# An antibody interface on a clostridial Hpt domain

The binder covers a patch of helices and adjoining loops on an Hpt domain-containing protein from *Clostridium*, a surface that mixes hydrophobic side chains with polar and charged ones. The binder is an antibody Fv, with each chain numbered sequentially. All structures and outcomes here are computed, so binding is inferred and never measured.

Target: MTNTIKYNLLNWGCDVETALNRFLNDETLYLECLKMLIDDETFEKLGESIRNNDISLAFDCSHTLKGVISNLEITPMLKIVIEILEPLRRGESQGLSNKYDLLIDSRDILKRIVYSK

Starting design: VH: EVQLQESGPSLVKPSQTLSLTCSVTGDEDNAFLTSWIRKFPGNKLEYMGYITLRGLVKYHPSLKSRISITRDTSKNQYYLQLNSVTTEDTATYYCASSSLPVWGAGTTVTVSS VL: DIVLTQSPATLSVTPGDSVSLSCRASQSISNNLHWYQQKSHESPRLLIKYASTLASGIPSRFSGSGSGTDFTLSINSVETEDFGMYFCQQMKDGQITFGGGTKLEIK

Co-folded model of the target and the binder:
């Protein structure tokens, strides 16, 4: 993992040191897991479930994403996915489309950081 | 809180396969990566390898030909398999969480005919 | 491979003594050095992470220092519960190795 990628993650507000410690200080493994998150089909499944008002599936998708995002310490994304997850836990689905758009924007930010030169 | 506990046979014959289970309880978010470590008679510690929640594995090069680490996420259990054991595999085996802050109690395995 | 050499192999002391345990790495590991205590019939317990950071719940009489290749674990005023094995462990770039240990025993 380049110093540029590490710096940009830190500048975005990610706790990179805690994440790397969890990954045994293996920067190659951490970077691979970031790429797997970016490509995770669960993002699209969450979008579909929100559009279809399928609260049960939307909860499962957001809970899955929260776990992966939390382990990678992508703090800006974690805040957004929690704001999606907690209403769904209460059976509420209003206003989630806007929060989902913010989540997708955050994935685009992560993608630009991870694939930057 | 994460707690880990190893289980399996205490005696295995040479040339057989050693199979151990690590059962993890507590906060699921803390069990992203599970490691196996063993301590030989004489207090030498050896890191054996890990498995991630996503199924990625890495093994110590000296064990690569005969070790397998797998998992069952539905049971929150992780498995160590070591093939073709010899008396030199006699050790106390531990599973541990991610950065090794939390270790199981350990299980002692003797390899003897 | 990164080799960790601990010295001395055995250290005999009286409760109340202050002691230092050495760990030397075969190449620079920056601050990626951690210290564990293991008492008889117990699992290892993390004492110090990243050379000098005290782990949660560890008494302040324990401290760590060093960077690069030379690292020290210090115990100020050894207590009876401190006797046992001490291991250093490095975690640089996904490689994990342990030192051979130092036995701290009652004189």
């Amino acid at each position: 993992m380049t110093n540029t990628i590490k710096y940009n993650l830190l500048n975005w507000g990610c706790d990179v040191e805690t994440a790397l410690n969890r990954f045994l200080n293996d920067e190659t493994l951490y970077l691979e897991c970031l790429k797997m998150l970016i490509d995770d089909e669960t993002f699209e499944k969450l979008g579909e479930s929100i559009r279809n008002n399928d609260i049960s599936l939307a909860f499962d998708c957001s809970h899955t994403l929260k776990g992966v995002i939390s382990n990678l310490e992508i703090t800006p994304m974690l805040k957004i996915v929690i704001e999606i997850l907690e209403p769904l836990r209460r059976g509420e689905s209003q206003g989630l489309s806007n929060k989902y758009d913010l989540l997708i924007d955050s994935r685009d930010i992560l993608k630009r950081i991870v694939y930057s030169k | 809180e994460v707690q880990l506990q190893e289980s399996g046979p205490s005696l295995v014959k040479p040339s057989q396969t050693l199979s151990l289970t690590c059962s993890v309880t507590g906060d699921e978010d803390n069990a992203f990566l599970t490691s196996w470590i063993r301590k030989f008679p004489g207090n030498k510690l050896e890191y054996m390898g890990y498995i991630t929640l996503r199924g990625l594995v890495k093994y110590h090069p000296s064990l690569k030909s005969r070790i397998s680490i797998t998992r069952d996420t539905s049971k929150n259990q992780y498995y160590l398999q070591l093939n073709s054991v010899t008396t030199e595999d006699t050790a106390t085996y531990y599973c541990a969480s991610s950065s090794l802050p939390v270790w199981g109690a350990g299980t002692t395995v003797t390899v003897s005919s | 491979d990164i080799v960790l050499t601990q010295s001395p192999a055995t250290l005999s002391v009286t409760p109340g003594d202050s002691v230092s345990l050495s760990c030397r790495a075969s190449q620079s590991i920056s601050n990626n050095l951690h210290w564990y205590q293991q008492k008889s019939h117990e699992s290892p317990r993390l004492l110090i992470k990243y050379a000098s950071t005290l782990a949660s719940g560890i008494p302040s009489r324990f401290s760590g220092s060093g960077s690069g290749t030379d690292f020290t674990l210090s115990i100020n005023s050894v207590e009876t519960e401190d006797f046992g094995m001490y291991f250093c462990q490095q975690m640089k770039d996904g490689q994990i190795t342990f030192g051979g240990g130092t036995k701290l025993e009652i004189k």

Initially, light-chain loops and heavy CDR-H3 meet the target's Asn21 to Asn25. Heavy CDR-H1 reaches its Phe23 and Asn71, while CDR-H2 runs from Leu29 to Asp40. Each trial is compared with the baseline, the best design up to that point.

## Around target Leu24 and Asn25

Trial 1 combines heavy Ser99Gly with light Asn32Lys, and the result is expected to be a stronger binder. Heavy Ser99 packs against and hydrogen-bonds to target Asn21, whereas glycine only grazes the area. Light Lys32 lies against target Asn25 in place of the asparagine's hydrogen bond. These contacts do not explain the gain, but both mutations enter the baseline.

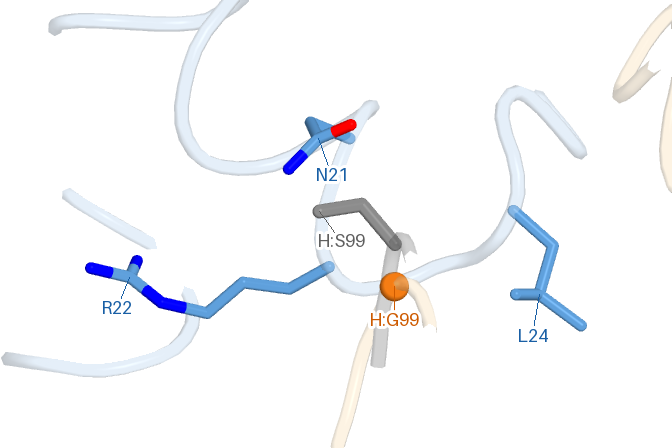
Heavy Ser99Gly beside target Asn21, Arg22 and Leu24, with the old side chain gray, the new orange and target residues blue. Throughout, dashed lines are the polar contacts of just the one model drawn; only those that persist from model to model count as bonds in the text.

Trial 2, light Ile96Phe, is expected to give a much weaker binder. The isoleucine rests on target Leu24, and with phenylalanine no reliable pose emerges. The space probably suits a branched aliphatic group better than a bulky ring.

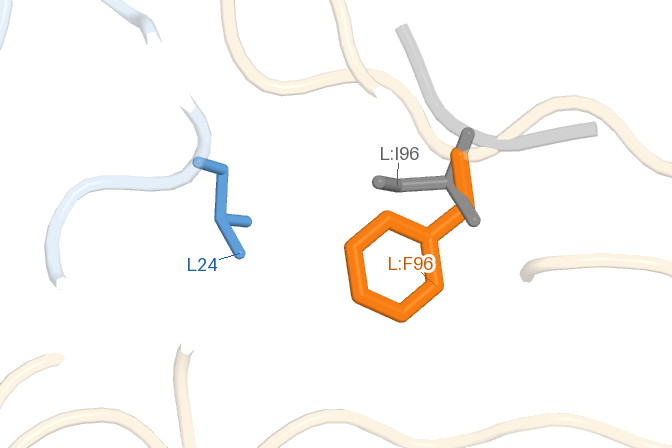
Light Ile96Phe beside target Leu24.

Heavy Tyr50Phe and light Gly94Val, in trial 3, also make for a much weaker predicted binder. In the baseline, heavy Tyr50 covers target Leu24 and Leu29, and light Gly94 bonds to Leu24 backbone to backbone. The variant cannot be placed confidently. Either the missing hydroxyl or a side chain restricting the glycine's loop could be responsible.

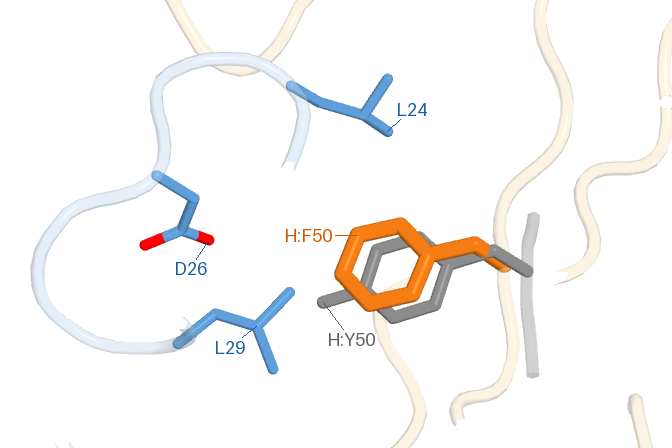
Heavy Tyr50Phe with target Leu24, Asp26 and Leu29.

In trial 4, light Lys32Leu is expected to weaken binding. Leucine still lies against target Asn25, but light Tyr50 loses its hydrogen bond to that residue. Added packing by heavy Leu100 and light Met91 does not compensate. This polar edge seems to suit lysine's flexible, charged side chain better.

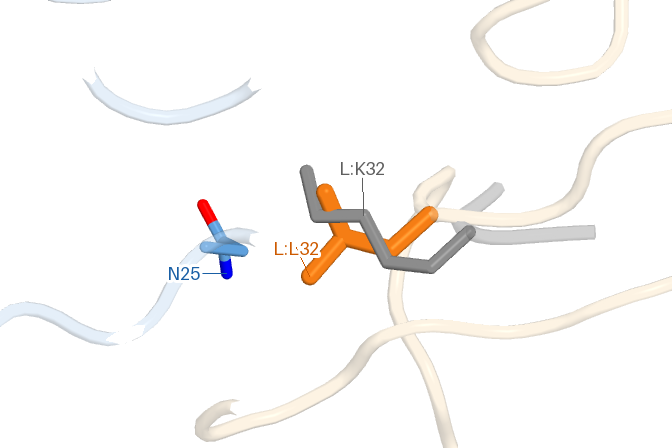
Light Lys32Leu beside target Asn25.

## Across the heavy and light loops

Trial 5 pairs heavy Leu33Phe with heavy Arg54Val, and a much weaker binder is expected. Heavy residue 33 leaves target Leu24 for Arg22 and Phe23. Valine keeps the arginine's contact with target Met36 but cannot form its salt bridge to Asp40. Either loss could matter.

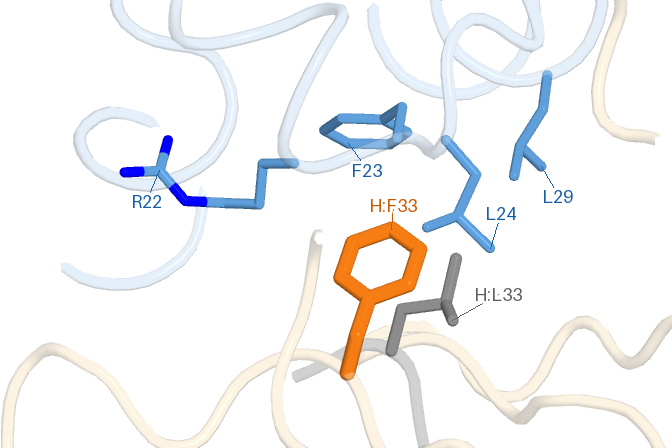
Heavy Leu33Phe among target Arg22, Phe23, Leu24 and Leu29.

With heavy Leu33Tyr and light Gly94Leu, trial 6 is likewise expected to bind far more weakly. Both original residues touch target Leu24, and the variant has no dependable pose. Crowding around that leucine is plausible, though neither enlargement is tested alone.

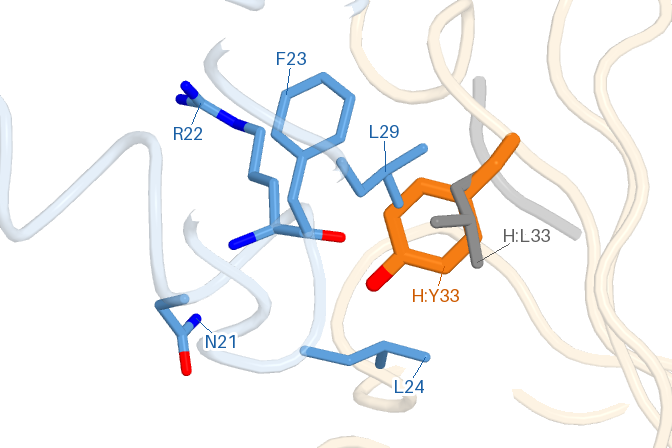
Heavy Leu33Tyr, laid onto the earlier pose, with target Asn21 to Leu24 and Leu29.

Trial 7 introduces heavy Glu28Trp and Arg54Ile with light Tyr50Phe and Gly94Glu, for a much weaker predicted binder. Heavy residue 28 makes no lasting contact in either form, and Ile54 keeps target Met36 but loses Asp40. Light Phe50 packs against target Glu17 and Asn21, lacking the hydroxyl for the former hydrogen bonds to Asn21 and Asn25. Light Glu94 gives up the backbone bond to target Leu24 and brings a negative charge close to Asp26. New polar contacts, including a salt bridge from light Lys32 to target Glu17, evidently fall short.

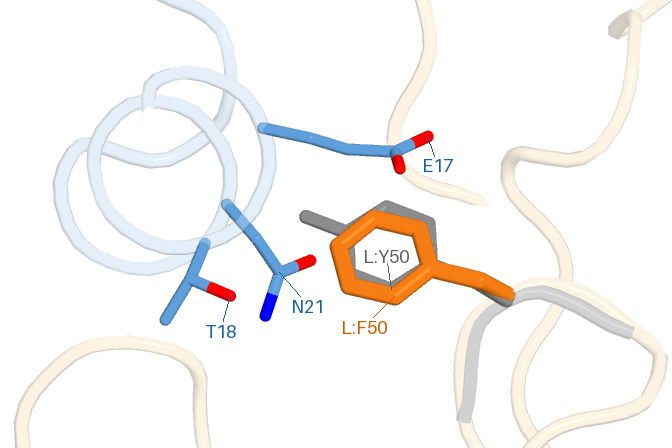
Light Tyr50Phe with target Glu17, Thr18 and Asn21, the old binder laid onto the new pose.

Heavy Asp29Leu and Ser98His, in trial 8, are expected to yield a weaker binder. Heavy residue 29 loses a faint contact with target Asn71, and histidine fails to keep the serine's packing on Arg22. Heavy Leu56 also leaves target Glu32. Histidine may be too large for its site.

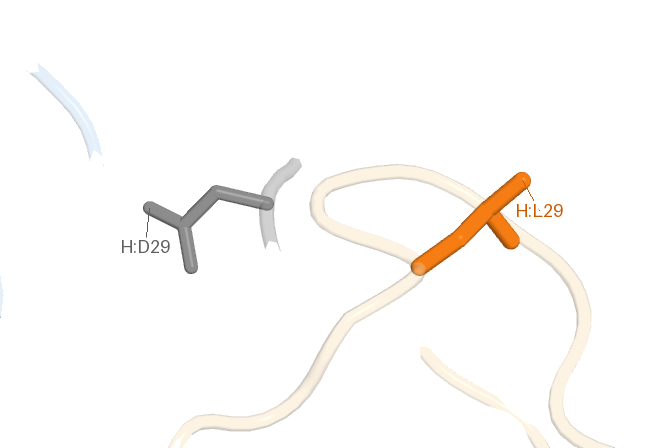
Heavy Asp29Leu, the old binder laid onto the new pose, with no target residue close enough to draw.

## CDR-H2 and the helix bearing target Met36

Trial 9 makes the single mutation heavy Arg54Tyr, which is expected to produce a much stronger binder. Arginine offers packing on target Met36 and a salt bridge to Asp40. Tyrosine spreads across Met36, Leu37, Asp40 and Val68 and hydrogen-bonds to Asp40. Its ring probably fills the hydrophobic patch while its hydroxyl satisfies the acid at the rim. It joins the baseline.

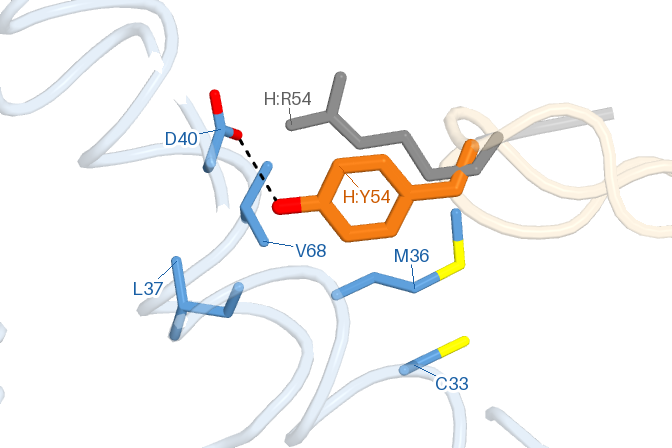
Heavy Arg54Tyr among target Cys33, Met36, Leu37, Asp40 and Val68.

For trial 10, heavy Tyr54Lys with light Gly94Leu, the expectation is a much weaker binder. Lysine forms a salt bridge to target Asp40 and keeps Met36, but abandons Leu37 and Val68. Light Leu94 trades the backbone bond to target Leu24 for contact with Asp26. The lysine resembles the earlier arginine, suggesting that charge is a poor substitute for the ring, although both mutations may contribute.

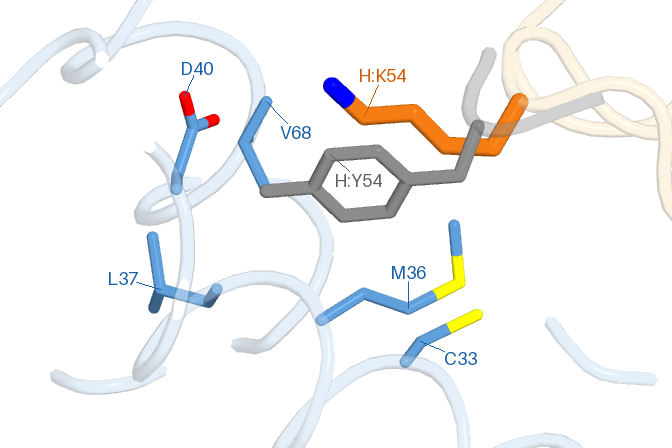
Heavy Tyr54Lys with target Cys33, Met36, Leu37, Asp40 and Val68.

Trial 11 combines heavy Tyr54Ile and Ser98Glu, and predicted binding again falls sharply. Isoleucine touches target Cys33, Met36 and Val68 but misses Leu37 and Asp40. Glutamate loses the contact with target Arg22 despite their opposite charges. Hydrophobicity alone may be insufficient at heavy 54, though the glutamate confounds the comparison.

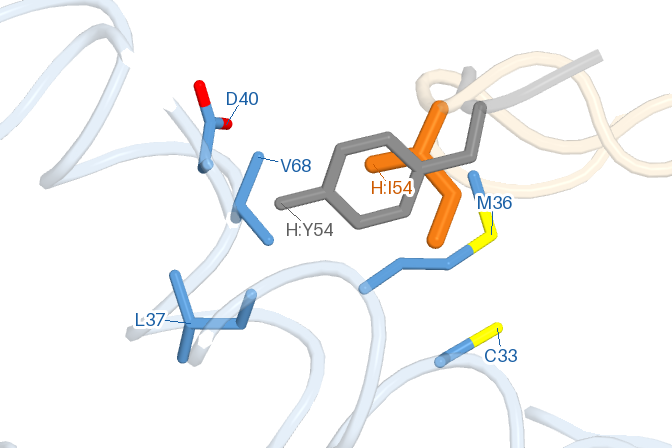
Heavy Tyr54Ile with target Cys33, Met36, Leu37, Asp40 and Val68.

Heavy Leu53Tyr, Leu56Ile and Ser98Asn accompany light Met91Asp in trial 12, and the design is expected to be a stronger binder. Heavy Tyr53 settles onto target Val68, which leucine only brushes. Heavy Ile56 keeps target Leu29 and Glu32 while releasing Met36, and heavy Asn98 retains Arg22. Light Asp91 still packs on target Leu24 and hydrogen-bonds to Asn25, as methionine does through its backbone. Fuller packing and a more polar partner for Asn25 may help, but none of the mutations is isolated. All are carried forward.

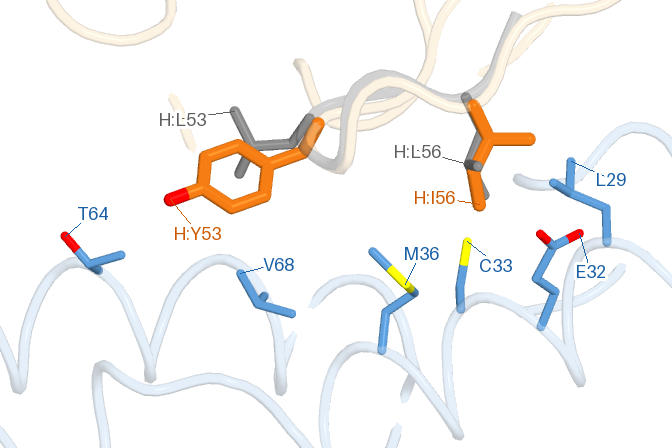
Heavy Leu56Ile and Leu53Tyr with target Leu29, Glu32, Cys33, Met36, Thr64 and Val68.

## CDR-H1 and the region of target Asn71

Trial 13 brings heavy Phe32Asn, Leu33Val, Gly99Asp and Leu100Ala, and is expected to be a much weaker binder. Heavy Phe32 sits among target Phe23, Cys33, Val68 and Asn71, whereas asparagine merely skims Arg22 and Asn71. Heavy Val33 shifts from target Leu24 to Phe23, and Ala100 loses a marginal contact with Leu24. Heavy Asp99 gains a salt bridge to target Arg22, which apparently cannot repay the lost hydrophobic packing.

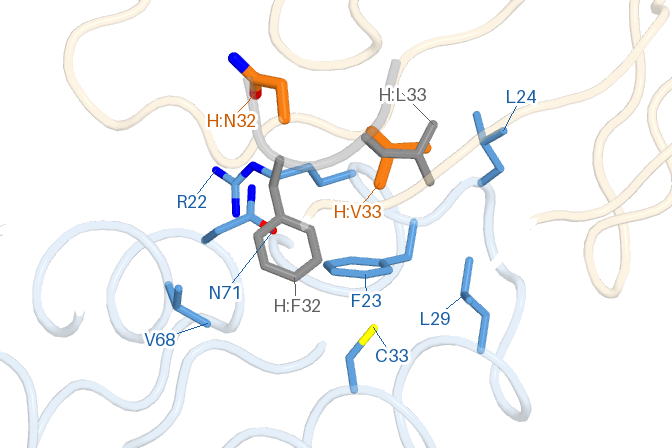
Heavy Phe32Asn and Leu33Val with target Arg22 to Leu24, Leu29, Cys33, Val68 and Asn71.

A weaker binder is expected from heavy Phe32Tyr and Thr52Val in trial 14. Tyrosine keeps the phenylalanine's partners except target Cys33, and valine stays on Leu29. Light Gly94 also loses its backbone bond to target Leu24. The added hydroxyl may sit poorly in a largely nonpolar site, though the valine could share responsibility.

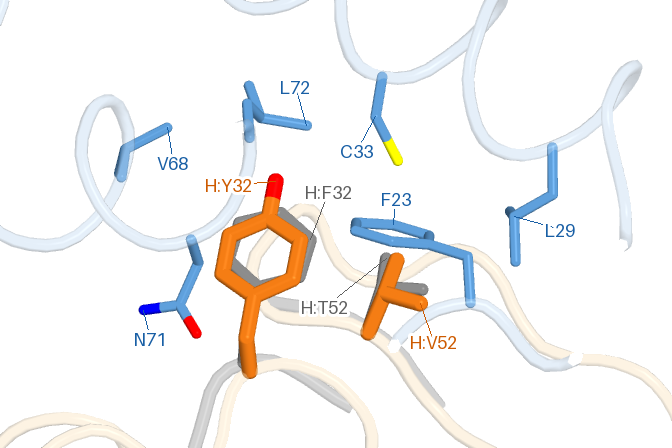
Heavy Phe32Tyr and Thr52Val with target Phe23, Leu29, Cys33, Val68, Asn71 and Leu72.

Trial 15, heavy Phe32Leu with Ile56Thr, also lowers predicted affinity. Leucine exchanges target Cys33 for Leu72 while keeping Phe23, Val68 and Asn71. Threonine only grazes target Leu29 and Glu32, where isoleucine packs. Both substitutions reduce hydrophobic bulk, which may loosen the fit.

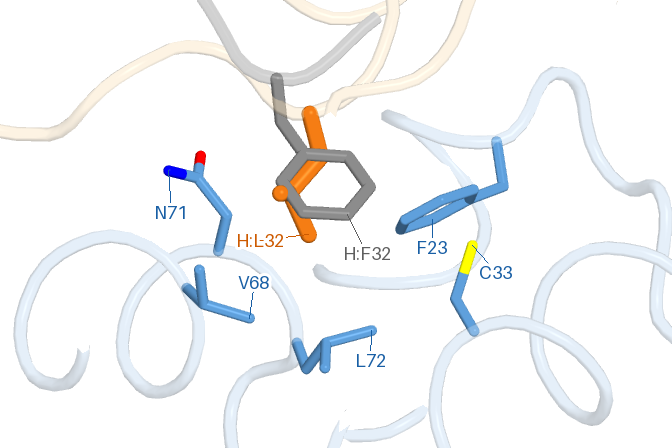
Heavy Phe32Leu among target Phe23, Cys33, Val68, Asn71 and Leu72.

In trial 16, heavy Asp29Ser, Thr52Ile, Tyr53Val and Asn98Gln are expected to give a much weaker binder. By now heavy Asp29 forms a salt bridge to target Lys66 and a backbone hydrogen bond to Asn71, and serine keeps only the latter. Heavy Ile52 adds target Phe23, and Val53 adds Cys33, which heavy Phe32 loses. Heavy Gln98 leaves target Arg22. The branched CDR-H2 residues may disturb Phe32, but the cause is unresolved.

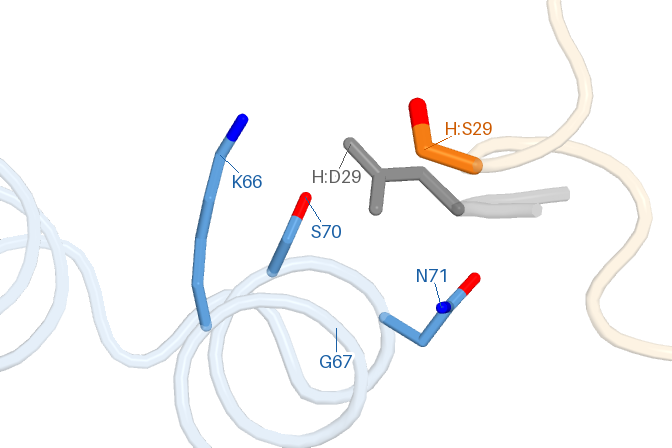
Heavy Asp29Ser with target Lys66, Gly67, Ser70 and Asn71.

Trial 17 tests heavy Asp29Leu alone, and expected binding is essentially unchanged. Leucine forfeits the salt bridge to target Lys66, packs on Gly67 and keeps the backbone bond to Asn71. Elsewhere, new polar contacts accompany the loss of heavy Tyr50 and light Gly94 contacts with target Leu24. The Lys66 salt bridge thus appears dispensable, pointing tentatively to heavy Ser98His as the liability in trial 8. The baseline is retained.

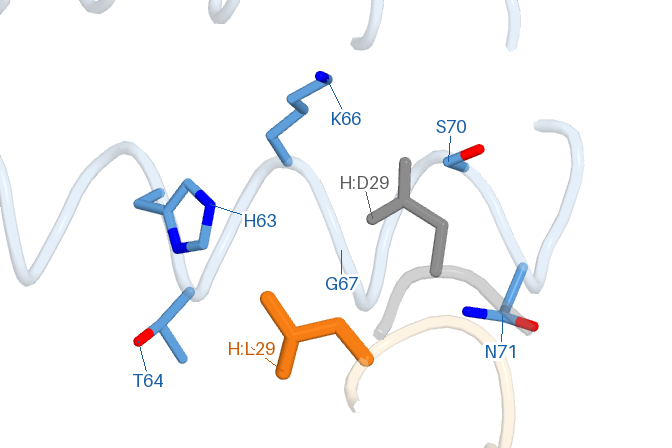
Heavy Asp29Leu with target His63, Thr64, Lys66, Gly67, Ser70 and Asn71.

## The interface as a whole

The best design is that of trial 12, which has a confidently modelled interface and is expected to be a much stronger binder than the start. It carries heavy Leu53Tyr, Arg54Tyr, Leu56Ile, Ser98Asn and Ser99Gly, with light Asn32Lys and Met91Asp.

Final design: VH: EVQLQESGPSLVKPSQTLSLTCSVTGDEDNAFLTSWIRKFPGNKLEYMGYITYYGIVKYHPSLKSRISITRDTSKNQYYLQLNSVTTEDTATYYCASNGLPVWGAGTTVTVSS VL: DIVLTQSPATLSVTPGDSVSLSCRASQSISNKLHWYQQKSHESPRLLIKYASTLASGIPSRFSGSGSGTDFTLSINSVETEDFGMYFCQQDKDGQITFGGGTKLEIK

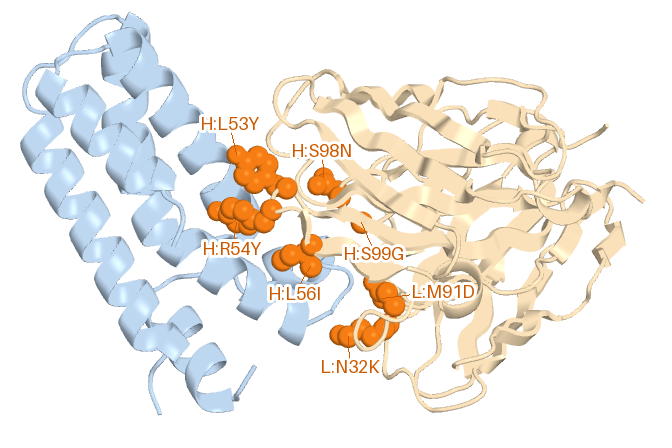
The final complex, with the target pale blue, the binder pale orange and side chains differing from the start as orange spheres.

The predictions most clearly favor tyrosine at heavy 54, covering target Met36, Leu37 and Val68 while bonding to Asp40. On evidence from combined mutations, they also favor phenylalanine at heavy 32, with tyrosine at heavy 53 and a branched hydrophobic residue at heavy 56 alongside.

Around target Leu24, they favor aliphatic residues at heavy 33 and light 96, tyrosine at heavy 50 and glycine at light 94. The Asn21 and Asn25 edge appears to suit polar partners, namely light Lys32, Tyr50 and Asp91. Near target Arg22, serine or asparagine at heavy 98 keeps a contact that larger residues lose, while heavy 29 tolerates aspartate or leucine.

The predictions argue against new rings at heavy 33 or light 96, a side chain at light 94, and trading well-fitted hydrophobic packing for a salt bridge.